# Interface edits in a minibinder against a Caenorhabditis BTB domain-containing protein

The binder covers a surface of helices, loops and a strand on a BTB domain-containing protein from Caenorhabditis, where hydrophobic side chains lie among acidic ones. All structures and binding outcomes described here are computational predictions, not measurements.

Target sequence: MTDIVKLNIGGSIFQTTKSTLTKFDGFFRTMFETGIPVARDDSGAVFVDRDPTHFRLILNFMRDGDVDLQKYLEDVTEIQKEAVFYLLDGLVELCKKRQTAEDELKTKK

Starting binder, 91 residues: MSKKREKELEDEGYHRIKLRSLRALFKNDIKAMLRKLVKLLREIARVKGSKFKVLDSYYDEEGDEVEVVAEIDGKKIRFILVGDALYFKEV

Backbone model:
Amino acid sequence: MTDIVKLNIGGSIFQTTKSTLTKFDGFFRTMFETGIPVARDDSGAVFVDRDPTHFRLILNFMRDGDVDLQKYLEDVTEIQKEAVFYLLDGLVELCKKRQTAEDELKTKK
Amino acid sequence: MSKKREKELEDEGYHRIKLRSLRALFKNDIKAMLRKLVKLLREIARVKGSKFKVLDSYYDEEGDEVEVVAEIDGKKIRFILVGDALYFKEV
């Protein structure tokens, strides 16, 4: 039986697996690996007090180890902020590389 | 260098969990690394519904190590980030 985890991110509900949340070290893996049961609200969800706007992208990074940032260029700074909060250094690097690649295309040598 | 320190902590009974990402993100800013460790622990405590209070914090720039002593639901716990791991033990 897959361990389904319901998350309430700032009022928005997401569902995923514990395996997905612990795939990379960071906020969620540290939370689960301390061994103390995680508190759940009345609906059975783990509540995290963060803006959910980019959380589906955060989850997809944890699922796949990668994400396409091309269509999110206007949001890359905000996505990076959330990646730092969740301590997903791989996603932070993707955000930095995307911004650097855009800057280099604009400033030809 | 951290291998000797990590073995000492394991021999003293510290629990170990992997946390490479925090060091990777704040590699050259030991003060920021300490602040982010405190923030991480506080936010995890919030998610767990636990009371959290920092009792003391330290950093060792040459040893590339940060330490937080916190009271969590009345228990005093020492957390040490060294190498790619977070070590913790009730004290």

Binder helix 2 initially meets target D25, L87, D89 and V92, while helix 3 covers target F27, T30, M31 and their neighbors. Each design modifies the parent, meaning the best binder so far.

## L22R and L25M

Carrying L22R and L25M, the binder forms a predicted interaction far weaker than the parent's. Both helix 2 leucines originally touch target L87. Burying an arginine there may be costly, but the variant cannot be placed reliably.

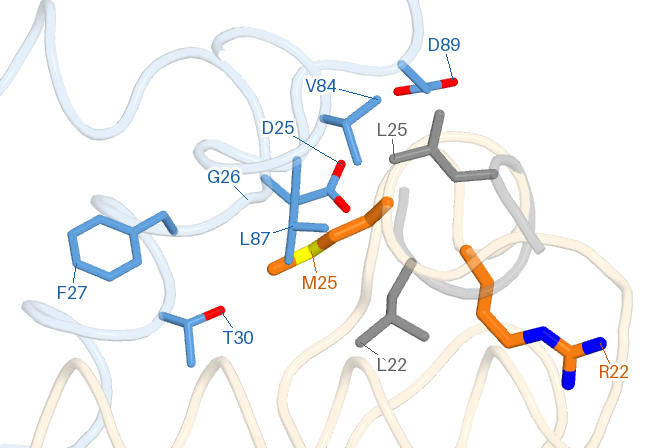
L22R and L25M overlaid on the parent's pose near target L87 and D89, with old side chains gray, new ones orange and target residues blue. Here and below, any dashes link polar atoms that lie close in one sampled model; the text counts only contacts that most of the models share.

## R20E and E43K

In this model, R20E with E43K appears to leave the binder much worse at binding. Position 20 keeps its backbone hydrogen bond to target D25 but loses its salt bridge to target D89, and both aspartates probably repel glutamate. In helix 3, position 43 still touches target F85.

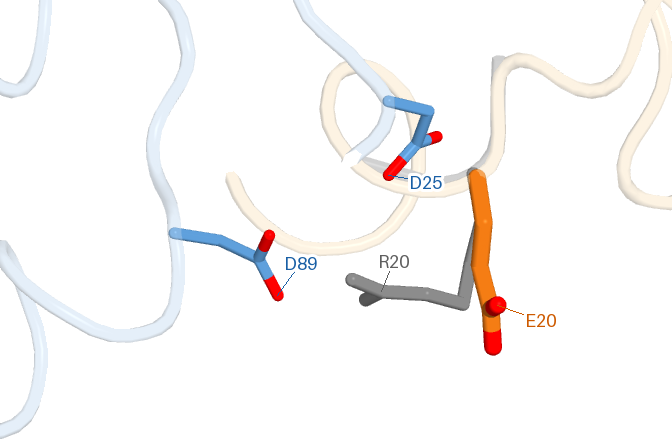
R20E beside target D25 and D89.

## I17R and F26I

The modelled grip of the I17R/F26I variant loosens sharply. In strand 1, arginine gains a hydrogen bond to the target E33 backbone but gives up isoleucine's packing against target T30, possibly a poor exchange. Position 26 loses its faint contact with target V84.

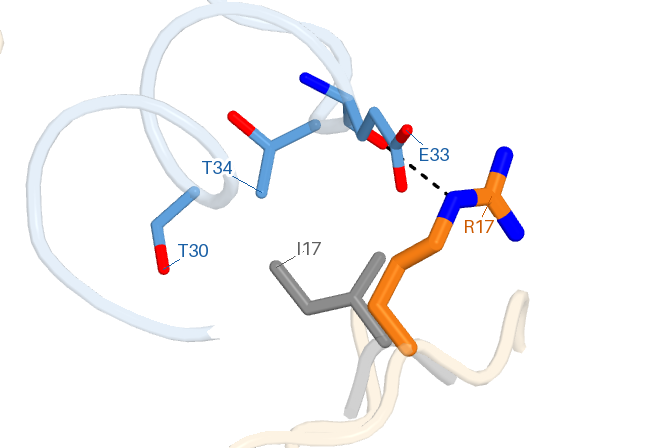
I17R beside target T30, E33 and T34.

## L22F and V47T

Relative to the parent, L22F with V47T is predicted to bind far worse. Both positions keep their partners, and T47 in helix 3 adds target F27. However, binder S21 loses its packing against target L87 and its hydrogen bond to the target D25 side chain, suggesting a displaced helix 2.

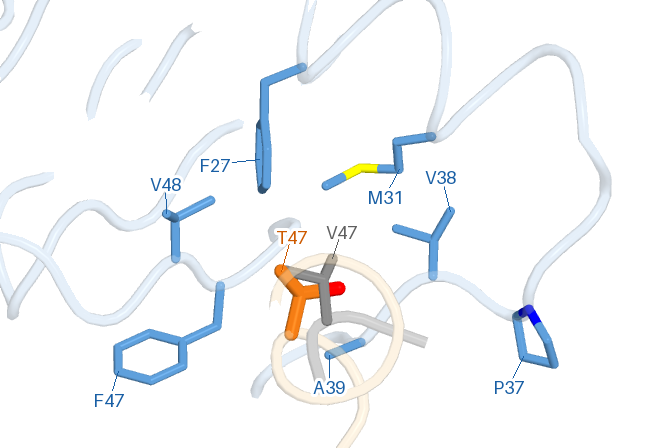
V47T among target F27, M31 and V48.

## K18H and L25H

In this binder, K18H with L25H greatly reduces predicted binding. The parent's K18 rests against target D25, and its L25 against target L87, D89 and V92. Histidine may be too polar for the latter site, although no dependable pose emerges.

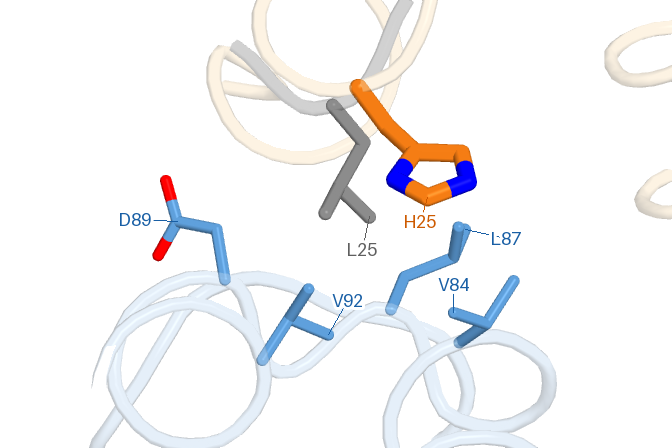
L25H near target V84, L87, D89 and V92.

## L25V and I44S

The L25V/I44S variant's affinity is estimated to be far below the parent's. Valine trades target L87 and V92 for V84. In helix 3, isoleucine packs against target F27, T30 and M31, whereas serine only grazes that patch, plausibly leaving hydrophobic surface uncovered.

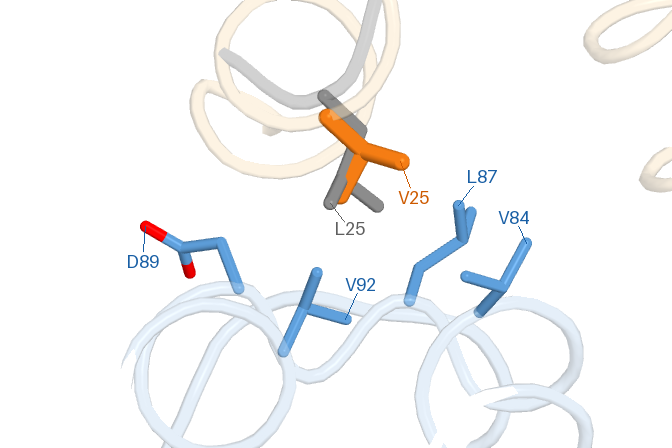
L25V near target V84, L87, D89 and V92.

## K36H and V47Y

Carrying K36H and V47Y, the binder forms a stronger predicted interaction than the parent does. Position 36, in helix 3, has no persistent target contact before or after. Position 47 moves from target M31 and V48 to target A39, so tyrosine's reach toward that loop may help, though neither edit is tested alone. Both are carried forward.

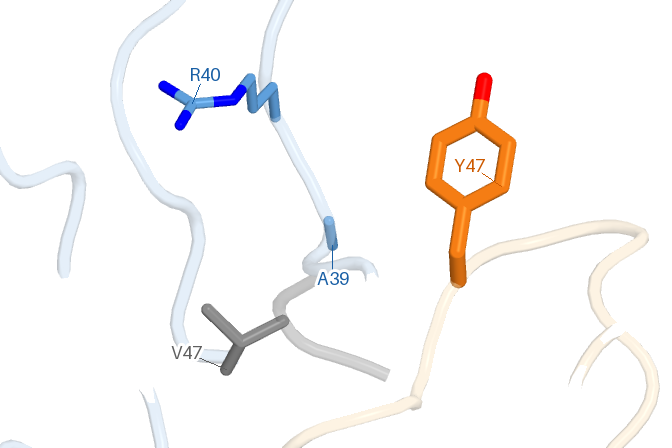
V47Y near target A39 and R40, with the earlier binder overlaid on the new pose.

## L22F and F88H

In this model, L22F with F88H appears to make a much poorer binder than the new parent. Position 22 still meets target L87, and position 88, in strand 5, still meets target T34. Binder K18 and R20 lose contacts with target D25, hinting, as in the earlier L22F design, that a ring here disturbs its neighbors.

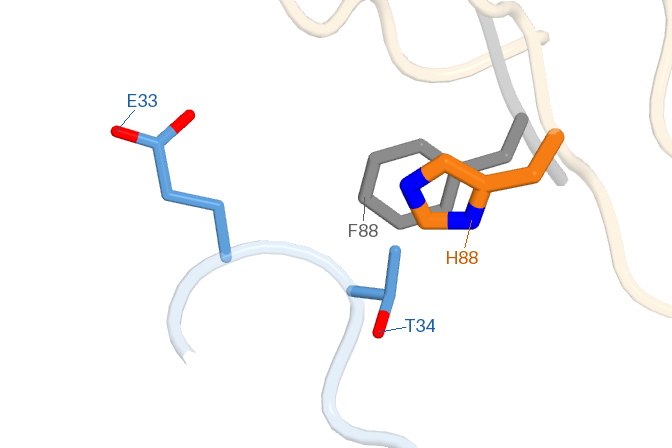
F88H beside target E33 and T34.

## E43D and F88L

The computed grip of the E43D/F88L variant loosens. The shorter acid retains target F85, but leucine only brushes target T34, and binder R46 loses its salt bridge to target D49. Either loss could contribute.

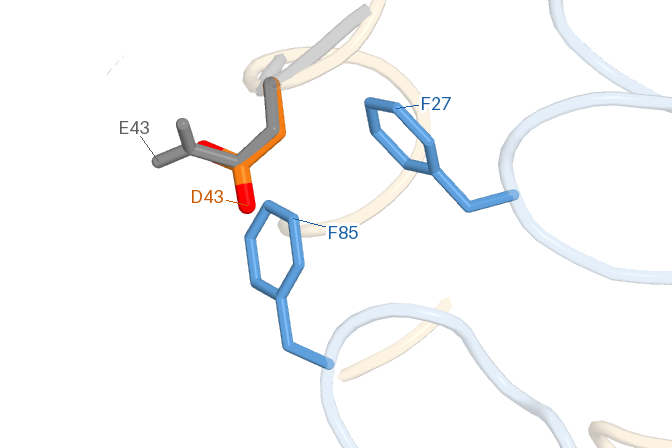
E43D beside target F27 and F85.

## L41A and F88Y

Compared with the parent, L41A with F88Y is expected to bind far worse. Tyrosine adds a hydrogen bond to the target T34 backbone, while alanine loses a marginal contact with target I36. Binder I44 also leaves target F27, perhaps because trimming position 41 unsettles helix 3.

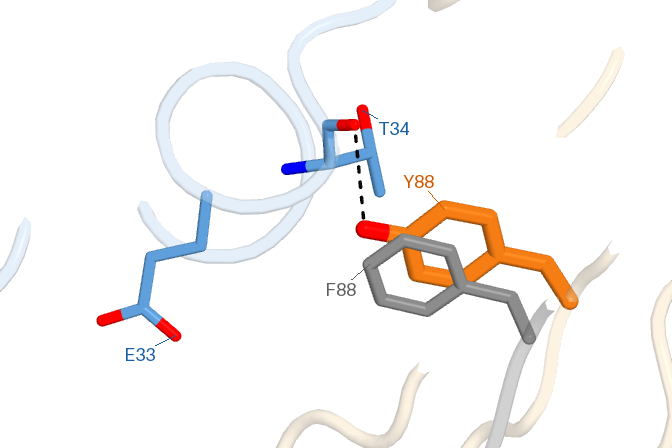
F88Y beside target E33 and T34.

## L19M and F26V

Together, L19M and F26V sharply reduce modelled binding. Methionine, in a loop, settles against target T30, while valine loses a light touch on target V84. Binder R20 loses salt bridges to target D25 and D89, and binder K27 approaches target K96, suggesting an electrostatic penalty.

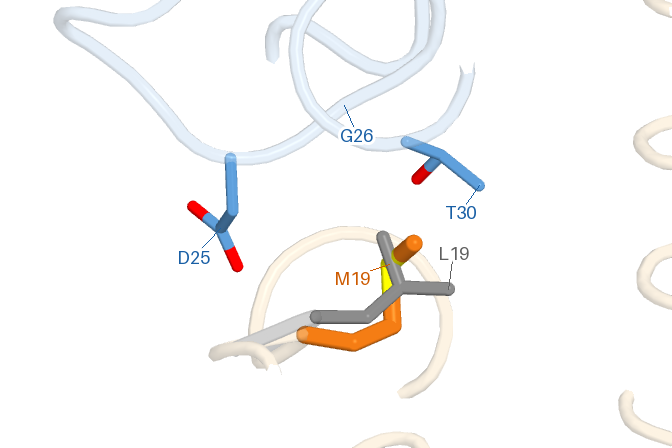
L19M near target D25, G26 and T30.

## L25V and K48A

The L25V/K48A variant's affinity is estimated to exceed the parent's. Valine exchanges target V92 for V84 while keeping L87 and D89. Binder K48, which initially contacts target M31, T34 and I36, has no lasting partner in this parent, nor does alanine. Binder F26 now packs against target V84, and binder K27 forms a salt bridge with target E93, so helix 2 may sit better. Both edits are carried forward, and the result points to I44S as the likelier liability in the earlier L25V design.

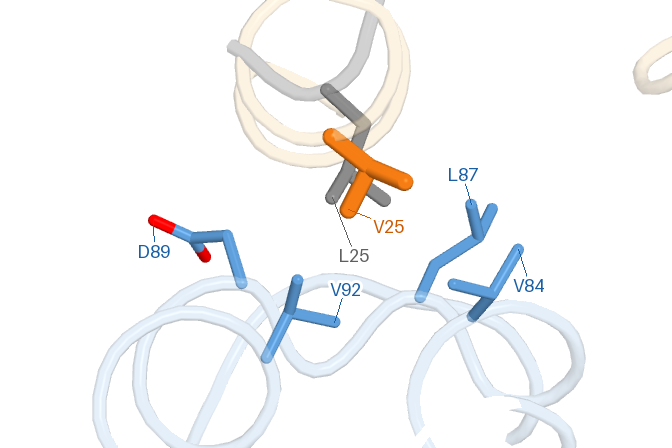
L25V among target V84, L87, D89 and V92.

## L22M and K39R

Carrying L22M and K39R, the binder forms a predicted interaction that roughly matches the parent's. Flexible methionine preserves the contact with target L87. In helix 3, arginine loses lysine's packing against target F85 and keeps a positive charge near target R50, presumably leaving that repulsion unrelieved. The parent is retained.

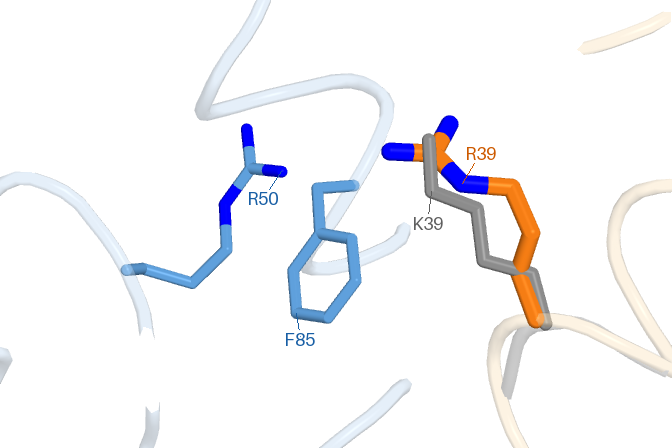
K39R beside target R50 and F85.

## R20Y and A45V

In this model, R20Y with A45V appears to leave binding much weaker. Valine in helix 3 makes fuller contact with target I36, but tyrosine cannot form the salt bridge to target D89. As with R20E, the backbone hydrogen bond survives, suggesting that the positive charge matters.

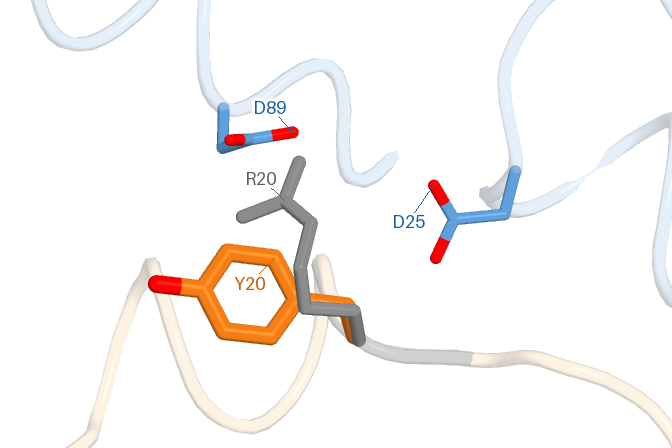
R20Y beside target D25 and D89.

## S21D and E43F

The predicted grip of the S21D/E43F variant loosens greatly. In the parent, S21 hydrogen-bonds to target D25 and the L87 backbone, and E43 to the target D49 backbone. Aspartate may be repelled by nearby acids, and a phenyl ring cannot replace glutamate's hydrogen bond, but the new pose is uncertain.

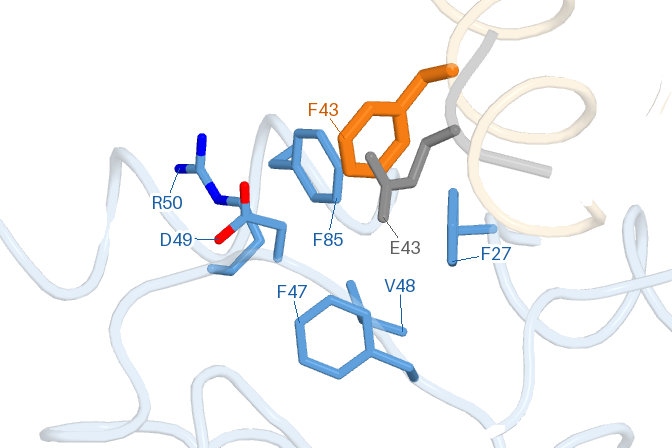
E43F near target F27, V48, D49 and F85.

## R46K and Y47F

Relative to the parent, R46K with Y47F is predicted to bind worse. Lysine only skims target D49, losing arginine's salt bridge and its packing against target A39 and F47. The binder's ring at position 47 leaves target I36, P37 and A39 for target F27, V48, D49 and F85. Tyrosine's hydroxyl may favor the loop-facing arrangement.

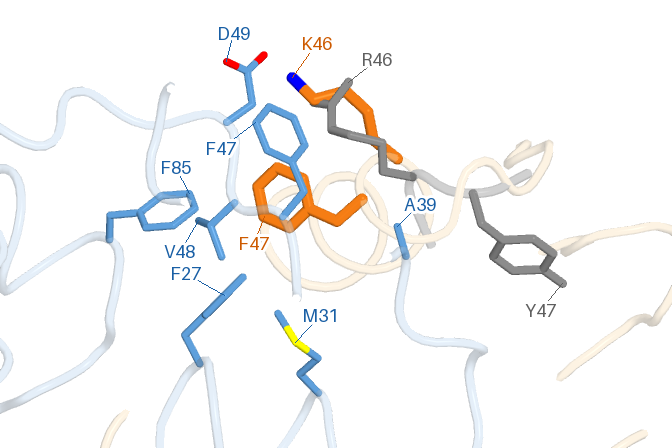
R46K and Y47F near target F27, A39, D49 and F85, with the parent overlaid on the new pose.

## S21K and F26M

In this binder, S21K with F26M strongly reduces computed binding. Lysine, despite complementing the nearby acids, may be too long to reproduce serine's hydrogen bonds, while methionine replaces the ring touching target V84. Without a reliable pose, the cause remains open.

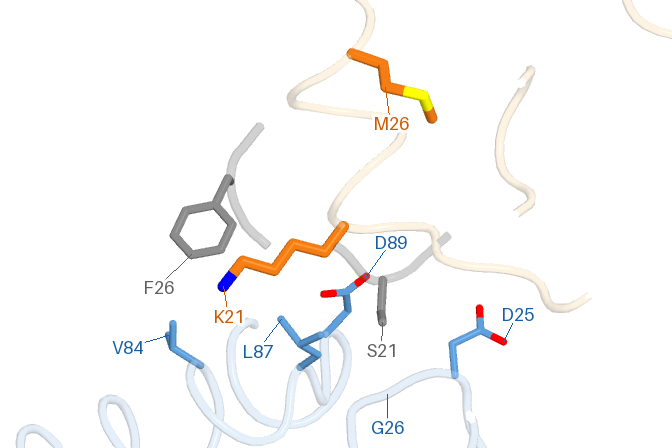
S21K and F26M near target D25, V84, L87 and D89.

## I44A and R46K

The I44A/R46K variant's affinity is estimated to be far lower than the parent's. Here lysine keeps the salt bridge to target D49, though not arginine's packing. Alanine gains a backbone hydrogen bond with target A39 but abandons target F27, T30, M31 and I36. As with I44S, lost hydrophobic burial is a plausible cause.

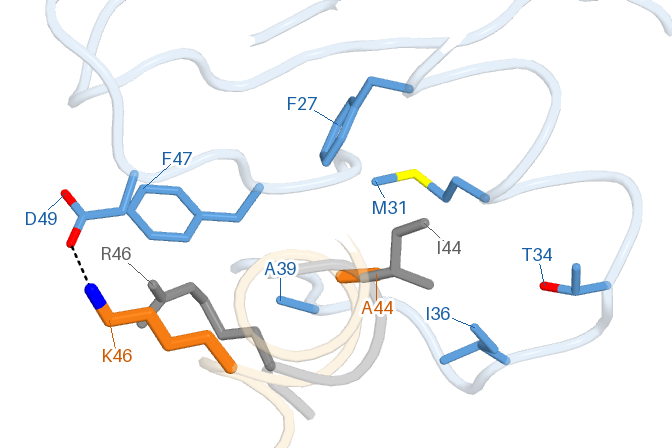
I44A and R46K near target F27, M31, A39 and D49.

## What this target wants from a binder

The best design carries L25V, K36H, V47Y and K48A. It is predicted to bind far better than the starting binder, with a confidently modelled interface.

Final binder: MSKKREKELEDEGYHRIKLRSLRAVFKNDIKAMLRHLVKLLREIARYAGSKFKVLDSYYDEEGDEVEVVAEIDGKKIRFILVGDALYFKEV

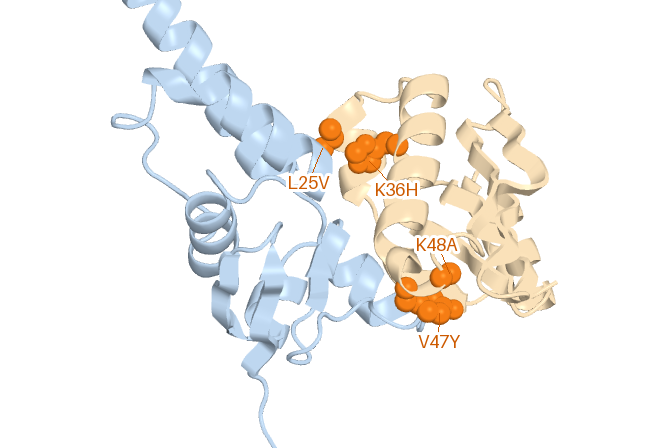
The final complex, with the target pale blue, the binder pale orange and side chains that differ from the start as orange spheres.

Because edits come in pairs, individual preferences are inferences. On binder helix 2, the predictions favor arginine at 20 against target D89, and a small hydrogen-bonding serine at 21 between target D25 and L87. Nonpolar side chains suit the patch around target V84 and L87: leucine or methionine at 22, valine at 25 (alongside K48A) and phenylalanine at 26.

On binder helix 3, they favor hydrophobic bulk at 44 over target F27 and M31, glutamate at 43 and arginine at 46 to engage target D49, and tyrosine at 47 against the target loop from I36 to A39. In the final complex, binder H36 also contacts target V84, F85 and L87, while binder I17, L40 and F88 supply further packing.

The predictions disfavor removing the positive charge at binder position 20, placing charged residues at 21, introducing arginine or phenylalanine at 22, and shrinking 44. An extra hydrogen bond does not appear to compensate for lost hydrophobic packing.